# Fitting a helical minibinder to a Fis-like protein

How does a small, soluble protein cover an oily surface? The site considered here, on a putative Fis-like DNA-binding protein from Gammaproteobacteria, is mostly helical and rich in aliphatic and aromatic side chains, with a few polar groups among them. Burying nonpolar surface is favorable, but a binder must do it without leaving cavities, crowding atoms or depriving polar groups of their partners.

The target sequence is: MLQGYFATLDDESVTDVYDMVIQQVEKPLIEFVLQQTAFNQSQAANILGMNRNTLKKKMQRYQIENA

The starting design, an 83-residue minibinder, is: SSLSSAEEIALAKEYVRLAREFLENAGDEREADRIIEEVRRHAEESGDPFGEILAGNGQSLRALFEANPELAELIAEKARRNQ

The two are predicted to dock like this:
């Protein structure tokens, strides 16, 4: 199914697939780290190697709610 | 969970490190297998189901990268630039 998929994609479609791949790793990882830090966003951001504002934007993108 | 708060944080840091390494080496079958196995080992030791979810996603992505080497190259390049 995916064999010819990327041969027909433009730059915007390649970016969307890239984001989908990153989301499959990054979303569950962010959810897990938030749970382990009892949703302490500063601590979670530190563990994830990102600043707090970046974490908030990713939480919004991935529809991760505060507990 | 049977882990202490310190052990939970250490496990989370290990998963972050492994996830980053996996993306940086997208398309490298040997590295993908090693990393997925290490994730599963942590899952077994911790008893937390998260590691199996992450390993399962890793297996799916490994198959995608094998079928799409240009995508794997893009993922690896961008992951290394984000260090």
């Amino acid at each position: 199914m995916l064999q010819g998929y990327f041969a027909t994609l433009d730059d915007e479609s390649v970016t969307d697939v890239y984001d989908m791949v990153i989301q499959q790793v990054e979303k569950p990882l962010i959810e897990f780290v938030l749970q382990q830090t009892a949703f302490n966003q500063s601590q979670a951001a530190n563990i994830l190697g990102m600043n707090r504002n970046t974490l908030k934007k990713k939480m919004q993108r991935y529809q991760i709610e505060n507990a | 969970s049977s882990l202490s708060s310190a052990e939970e944080i250490a496990l989370a840091k290990e998963y972050v490190r492994l996830a980053r390494e996996f993306l940086e080496n997208a398309g490298d079958e040997r590295e993908a297998d090693r990393i997925i196995e290490e994730v599963r080992r942590h899952a077994e030791e911790s008893g937390d189901p998260f590691g199996e979810i992450l390993a399962g996603n890793g297996q799916s992505l490994r198959a995608l990268f094998e079928a799409n080497p240009e995508l794997a190259e893009l993922i690896a390049e961008k992951a290394r630039r984000n260090q």

All structures and outcomes described here are computed predictions, and none has been measured. Each mutant is made from the best design so far and compared with it, and edits always refer to the binder.

## A19G/I75L/K78I

The A19G/I75L/K78I mutant is predicted to bind much more weakly than the starting design. Originally, binder Ala19 grazes target Val25 and Leu29, while on helix 4 Ile75 rests on target Tyr18 and Val21, and Lys78 also meets that tyrosine. The mutant has no reliable bound arrangement. Glycine may destabilize helix 1, and leucine branches differently from isoleucine, but the edits cannot be judged separately.

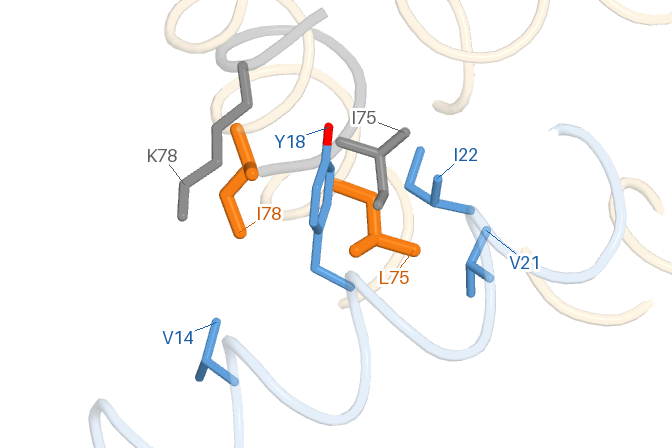
I75L and K78I beside target Val14, Tyr18, Val21 and Ile22, with old side chains in gray, new ones in orange and target residues in blue. Here and below, any dashes link polar atoms that lie close in one sampled model; some don't hold up in repeat predictions, and the text doesn't count them.

## Y15I/K78A

With Y15I/K78A, predicted affinity falls sharply. In the starting design, binder Tyr15 lies against target Phe32, and binder Lys78 against target Tyr18. Both edits shrink a side chain that covers a target ring, which could explain why the binder can no longer be placed with confidence.

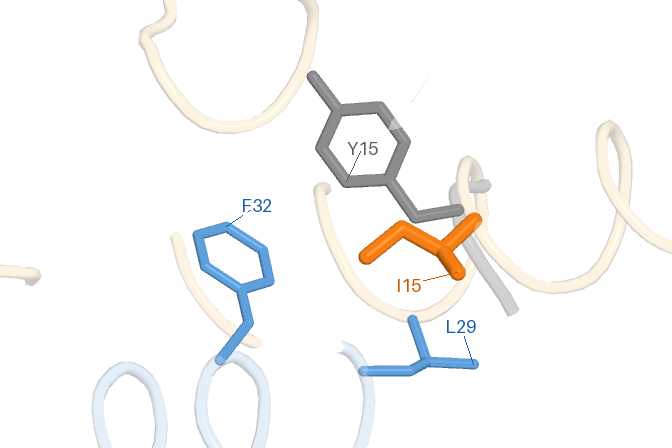
Y15I, laid onto the earlier design's pose, near target Leu29 and Phe32.

## N57I/L74F/K78Q

Predicted binding is improved by N57I/L74F/K78Q. On helix 3, binder Asn57 hydrogen-bonds to the backbone of target Gln24, and Ile57 trades that bond for nonpolar contact with target Pro28. Binder Leu74 scarcely reaches target Val14, whereas Phe74 lies against both Val14 and Tyr18. Binder Gln78 keeps the lysine's contact with that tyrosine.

A hydrogen bond must compete with water, so exchanging one for more buried nonpolar surface plausibly pays here, though no edit is isolated. All three are carried forward in the best design so far.

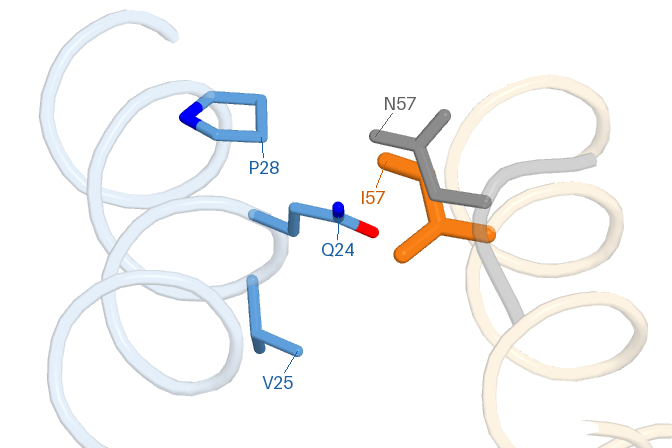
N57I with target Gln24, Val25 and Pro28.

## A19L/F50L

The modelled interface deteriorates severely with A19L/F50L. Before the edits, binder Phe50 spans target Pro28, Leu29 and Phe32, and binder Ala19 lightly brushes target Val25 and Leu29. Afterward, no dependable complex emerges. Leucine may be too bulky at position 19, since light contact need not mean spare room, or it may fail to replace the broad ring at 50.

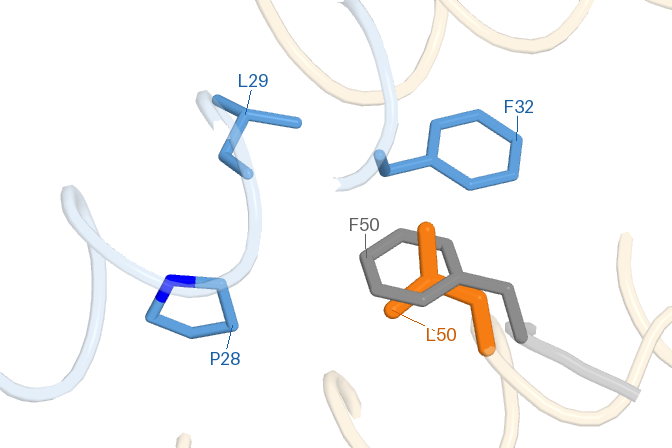
F50L beside target Pro28, Leu29 and Phe32.

## V16L/L23F

For V16L/L23F, predicted affinity is far lower. In the best design so far, binder Val16 nestles against target Leu29 and Leu48, and binder Leu23 meets target Ile22. Both replacements remain hydrophobic but add volume along helix 1, so crowding is a reasonable guess. The mutant's placement is too uncertain to confirm it.

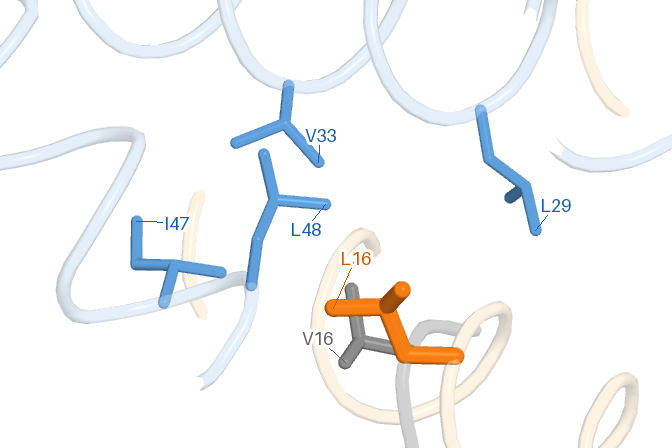
V16L among target Leu29, Val33, Ile47 and Leu48.

## F50D/I57Q/L61D

F50D/I57Q/L61D greatly reduces predicted binding. The edits replace a nonpolar stripe on binder helix 3, where Phe50 covers the patch around target Phe32, Ile57 meets target Pro28, and Leu61 meets target Val21. No credible pose remains. Carboxylates are costly to remove from water, and these hydrocarbon partners probably offer the aspartates little in return.

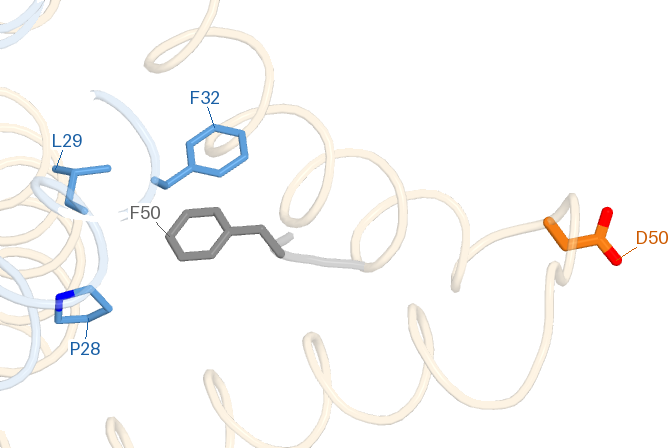
F50D, superimposed on the earlier design's pose, with target Pro28, Leu29 and Phe32.

## L71I/Q78K

The L71I/Q78K mutant is predicted to bind far more weakly. Binder Ile71 keeps the leucine's contacts with target Phe6 and Val17 and adds target Leu9. Binder Lys78 stays against target Tyr18, which also gains a hydrogen bond from binder Asn82. These contacts do not explain the loss, a reminder that touching more residues is no guarantee of a better fit.

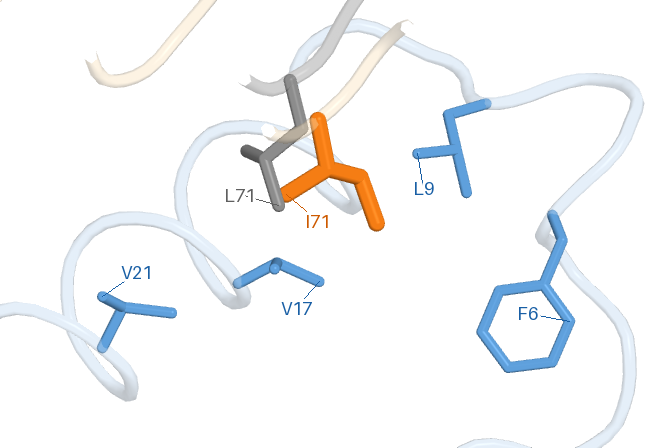
L71I with target Phe6, Leu9, Val17 and Val21.

## A12I/V16F/F50W

Predicted affinity falls steeply with A12I/V16F/F50W. Binder Ala12 and Phe50 both adjoin target Phe32, while binder Val16 sits against target Leu29 and Leu48. Once all three are enlarged, the binder has no well-defined position. Small residues can let helices approach closely, and the added bulk may hold the two surfaces apart.

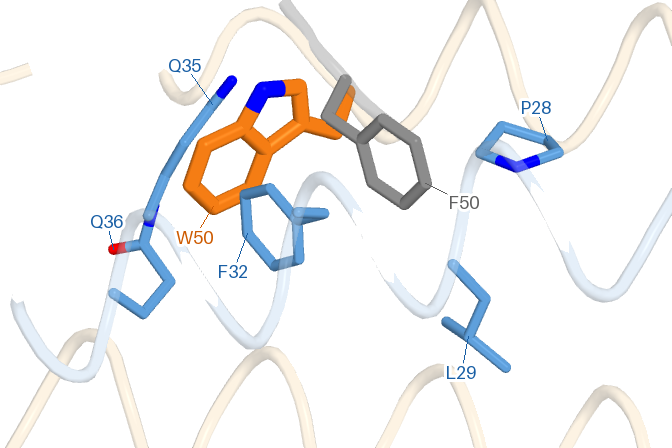
F50W, laid onto the earlier design's pose, near target Pro28, Leu29, Phe32, Gln35 and Gln36.

## A19L/R20D/F65I

With A19L/R20D/F65I, predicted binding is strongly reduced. In the best design so far, binder Arg20 hydrogen-bonds to the backbone of target Leu48, Phe65 covers target Val21, and Ala19 skims target Val25 and Leu29. The mutant yields no trustworthy pose. Aspartate lacks arginine's reach and hydrogen-bond donors, so losing that bond may contribute, as may either change in nonpolar shape.

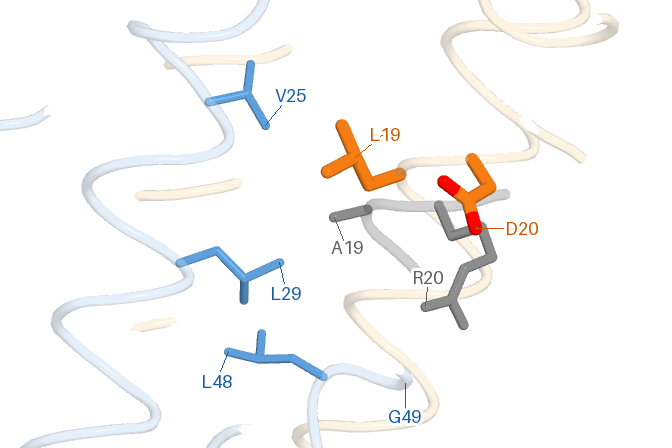
A19L and R20D beside target Val25, Leu29, Leu48 and Gly49.

## I57V/F74L

Predicted affinity is lower for I57V/F74L. Binder Val57 contacts target Gln24 and Val25 instead of Pro28, and binder Leu74 retains target Val14 but loses Tyr18. Both side chains stay nonpolar while getting smaller. The result suggests that reaching the target's proline, its tyrosine or both is useful.

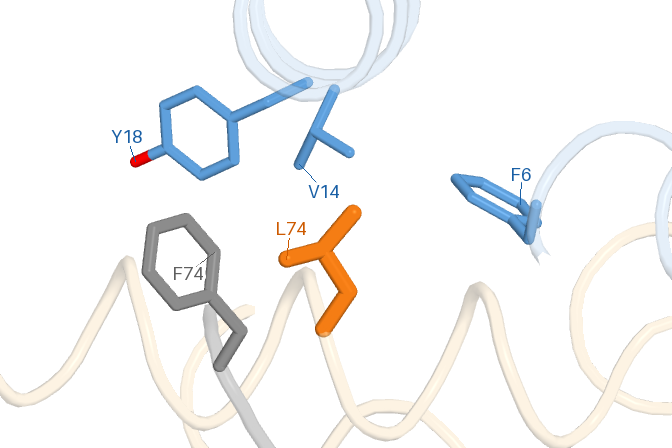
F74L with target Phe6, Val14 and Tyr18.

## I57L/L61T

Under I57L/L61T, the modelled interface deteriorates greatly. Binder Leu57 preserves the contact with target Pro28. Binder Leu61, however, sits firmly on target Val21, whereas Thr61 only skims Val21, Gln24 and Val25. The shorter, more polar threonine is the likelier cause, although the altered branching at 57 could also matter.

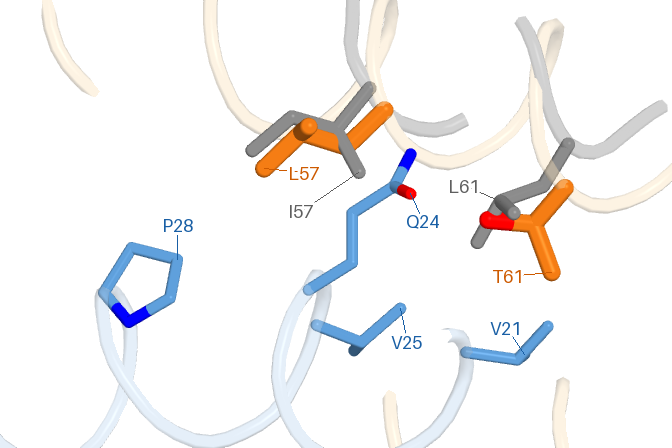
L61T and I57L alongside target Val21, Gln24, Val25 and Pro28.

## A55L/Q78K

A55L/Q78K leaves predicted binding essentially unchanged. Binder position 55 makes no consistent target contact as either alanine or leucine. Lys78, like Gln78, lies against target Tyr18, and binder Asn82 again gains a hydrogen bond to that tyrosine. Lysine and glutamine can both offer methylene groups to a ring, which may make them interchangeable in this setting. Neither edit is kept.

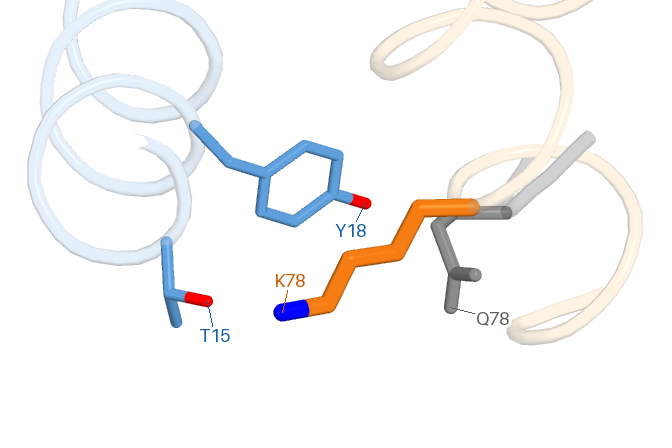
Q78K near target Thr15 and Tyr18.

## I57K/F74L

The I57K/F74L mutant has much lower predicted affinity. Binder Lys57 gives up the isoleucine's contact with target Pro28 and just brushes Gln24. Binder Leu74 keeps target Val14 without reaching Tyr18, and the binder shifts on the target. Because I57V/F74L shares the second edit and loses less, the comparison suggests that position 57 prefers a compact nonpolar group to a flexible, charged one.

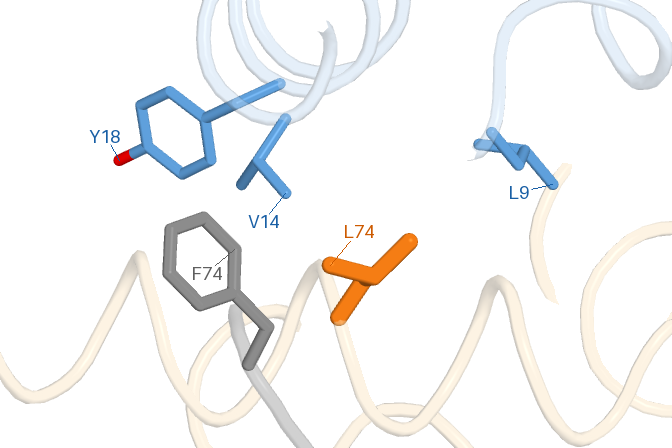
F74L beside target Leu9, Val14 and Tyr18.

## A12F/V16Y/L71F

A12F/V16Y/L71F brings a large fall in predicted affinity. Beforehand, binder Ala12 meets target Phe32, Val16 meets target Leu29 and Leu48, and Leu71 meets target Phe6 and Val17. With rings at all three positions, the bound arrangement becomes uncertain. As in A12I/V16F/F50W, overfilling the contact face of helix 1 is a possible cause.

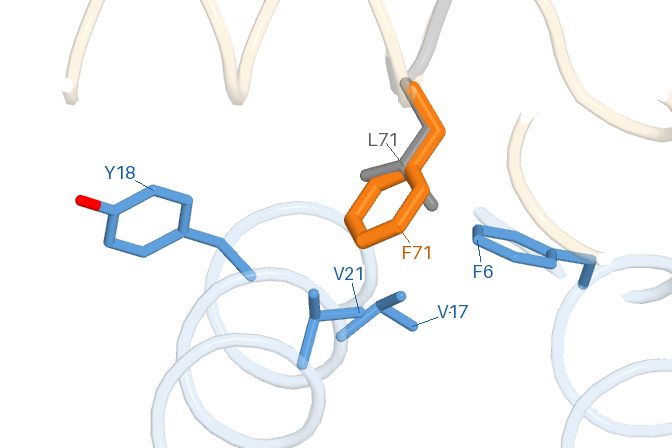
L71F, overlaid on the earlier design's pose, with target Phe6, Val17, Tyr18 and Val21.

## F50L/F74M

Predicted binding is much reduced for F50L/F74M. Binder Phe50 normally covers target Pro28, Leu29 and Phe32, and binder Phe74 covers target Val14 and Tyr18. The mutant cannot be positioned reliably. Leucine and methionine are both hydrophobic, so the size or flat shape of a ring probably matters at one or both positions.

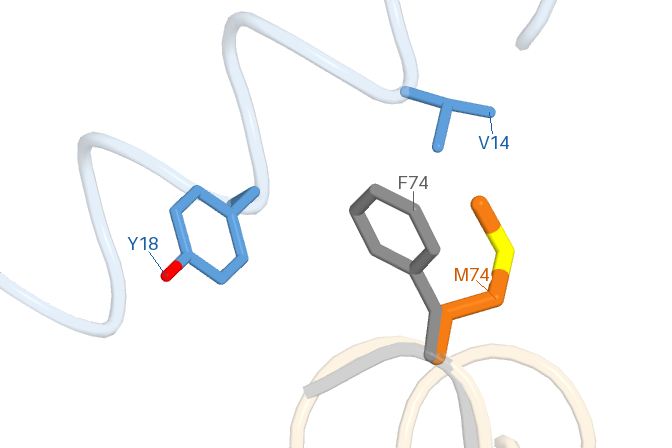
F74M, laid onto the earlier design's pose, beside target Val14 and Tyr18.

## F65H/I75V

The F65H/I75V mutant is predicted to bind much more weakly. Binder Phe65 and Ile75 converge on target Val21, with Ile75 also touching target Tyr18. Histidine adds polarity and valine removes a carbon, which may loosen the nonpolar enclosure around the target's valine. No convincing complex is available to check this.

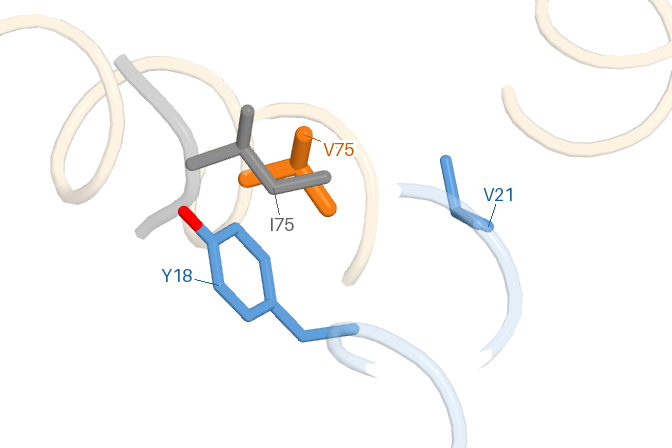
I75V with target Tyr18 and Val21.

## A12W/K13W

With A12W/K13W, the modelled interface deteriorates sharply. Binder Ala12 lies against target Phe32 and binder Lys13 against target Ile47 before the edits, and no settled pose follows them. Adjacent tryptophans probably demand more space than this face allows. Every mutant enlarging position 12 has fared poorly, though always with other edits present.

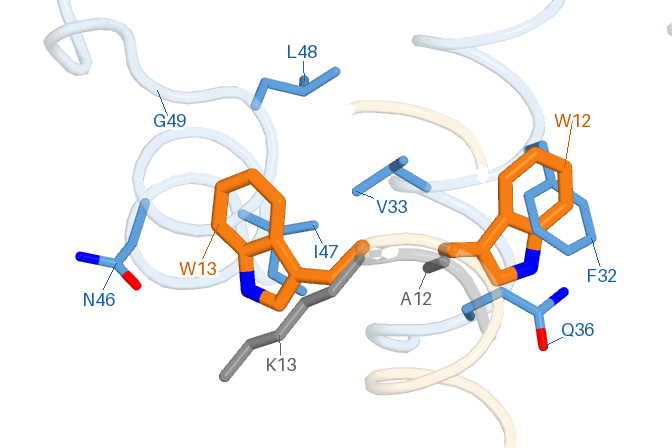
A12W and K13W, superimposed on the earlier design's pose, near target Phe32, Val33, Gln36, Ile47 and Leu48.

## I57K/Q78K

Predicted affinity is far lower with I57K/Q78K. Binder Lys57 again loses target Pro28 and hardly reaches Gln24, while binder Lys78 maintains contact with target Tyr18. New contacts from binder Leu61 to target Gln24 and from binder Glu70 to target Phe6 do not compensate. Since Q78K is tolerated alongside A55L, lysine at 57 is the stronger suspect.

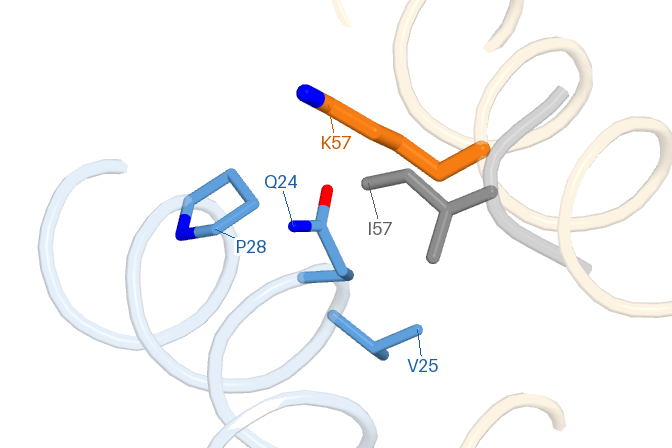
I57K beside target Gln24, Val25 and Pro28.

## E8R/L71I

Predicted affinity rises with E8R/L71I, and both edits are kept. Binder Glu8 only grazes target Gln36, whereas the longer Arg8 lies against it. Nearby, binder Ile9 gains contact with target Thr37, and binder Leu11 with target Phe32. On helix 4, Ile71 retains target Val17 but loses Phe6.

Better seating of helix 1 is a plausible explanation. Neither edit is tested alone, however, and L71I accompanies a large predicted loss when paired with Q78K, so its own contribution remains unclear.

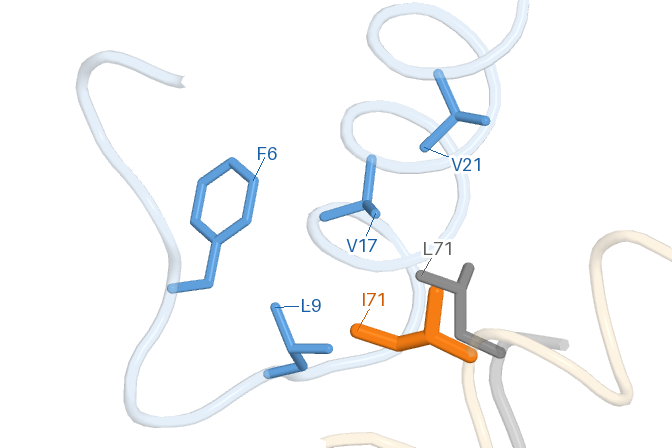
L71I among target Phe6, Leu9, Val17 and Val21.

## E8R/N57I/L71I/L74F/K78Q together

The best design overall combines N57I/L74F/K78Q with E8R/L71I. It is predicted to bind much more tightly than the starting design, and its interface is modelled with confidence.

Its sequence is: SSLSSAERIALAKEYVRLAREFLENAGDEREADRIIEEVRRHAEESGDPFGEILAGIGQSLRALFEANPEIAEFIAEQARRNQ

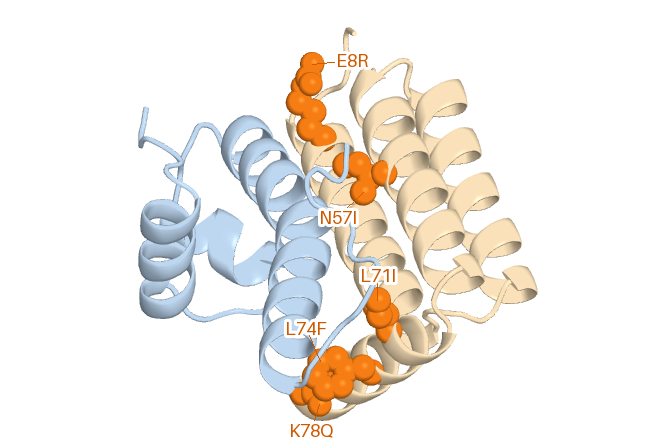
The whole final complex, with the target in pale blue, the binder in pale orange and side chains that differ from the start as orange spheres.

## What this target wants from a binder

The predictions favor a closely fitted, largely nonpolar face built from binder helices 1, 3 and 4. Because the edits come in groups, preferences at single positions are inferences.

On helix 1, they favor small side chains: Ala12 against target Phe32, Val16 against target Leu29 and Leu48, and alanine at 19. Larger binder residues surround them, with Tyr15 on target Phe32, Arg8 on target Gln36, Ile9 and Lys13 on target Ile47, and Arg20 hydrogen-bonding to the backbone of target Leu48.

On helices 3 and 4, they favor aromatic rings near the target's own: Phe50 beside target Phe32, and Phe74 across target Val14 and Tyr18. Between these, binder Ile57 covers target Pro28, and binder Leu61, Phe65 and Ile75 enclose target Val21. An aliphatic residue at binder position 71 meets target Val17, while Gln78 rests on target Tyr18.

The changes to avoid, according to these predictions, are added bulk at binder positions 12 and 16, loss of the rings at 50 and 74, and charged, polar or shortened side chains facing the target's Val21 and Pro28.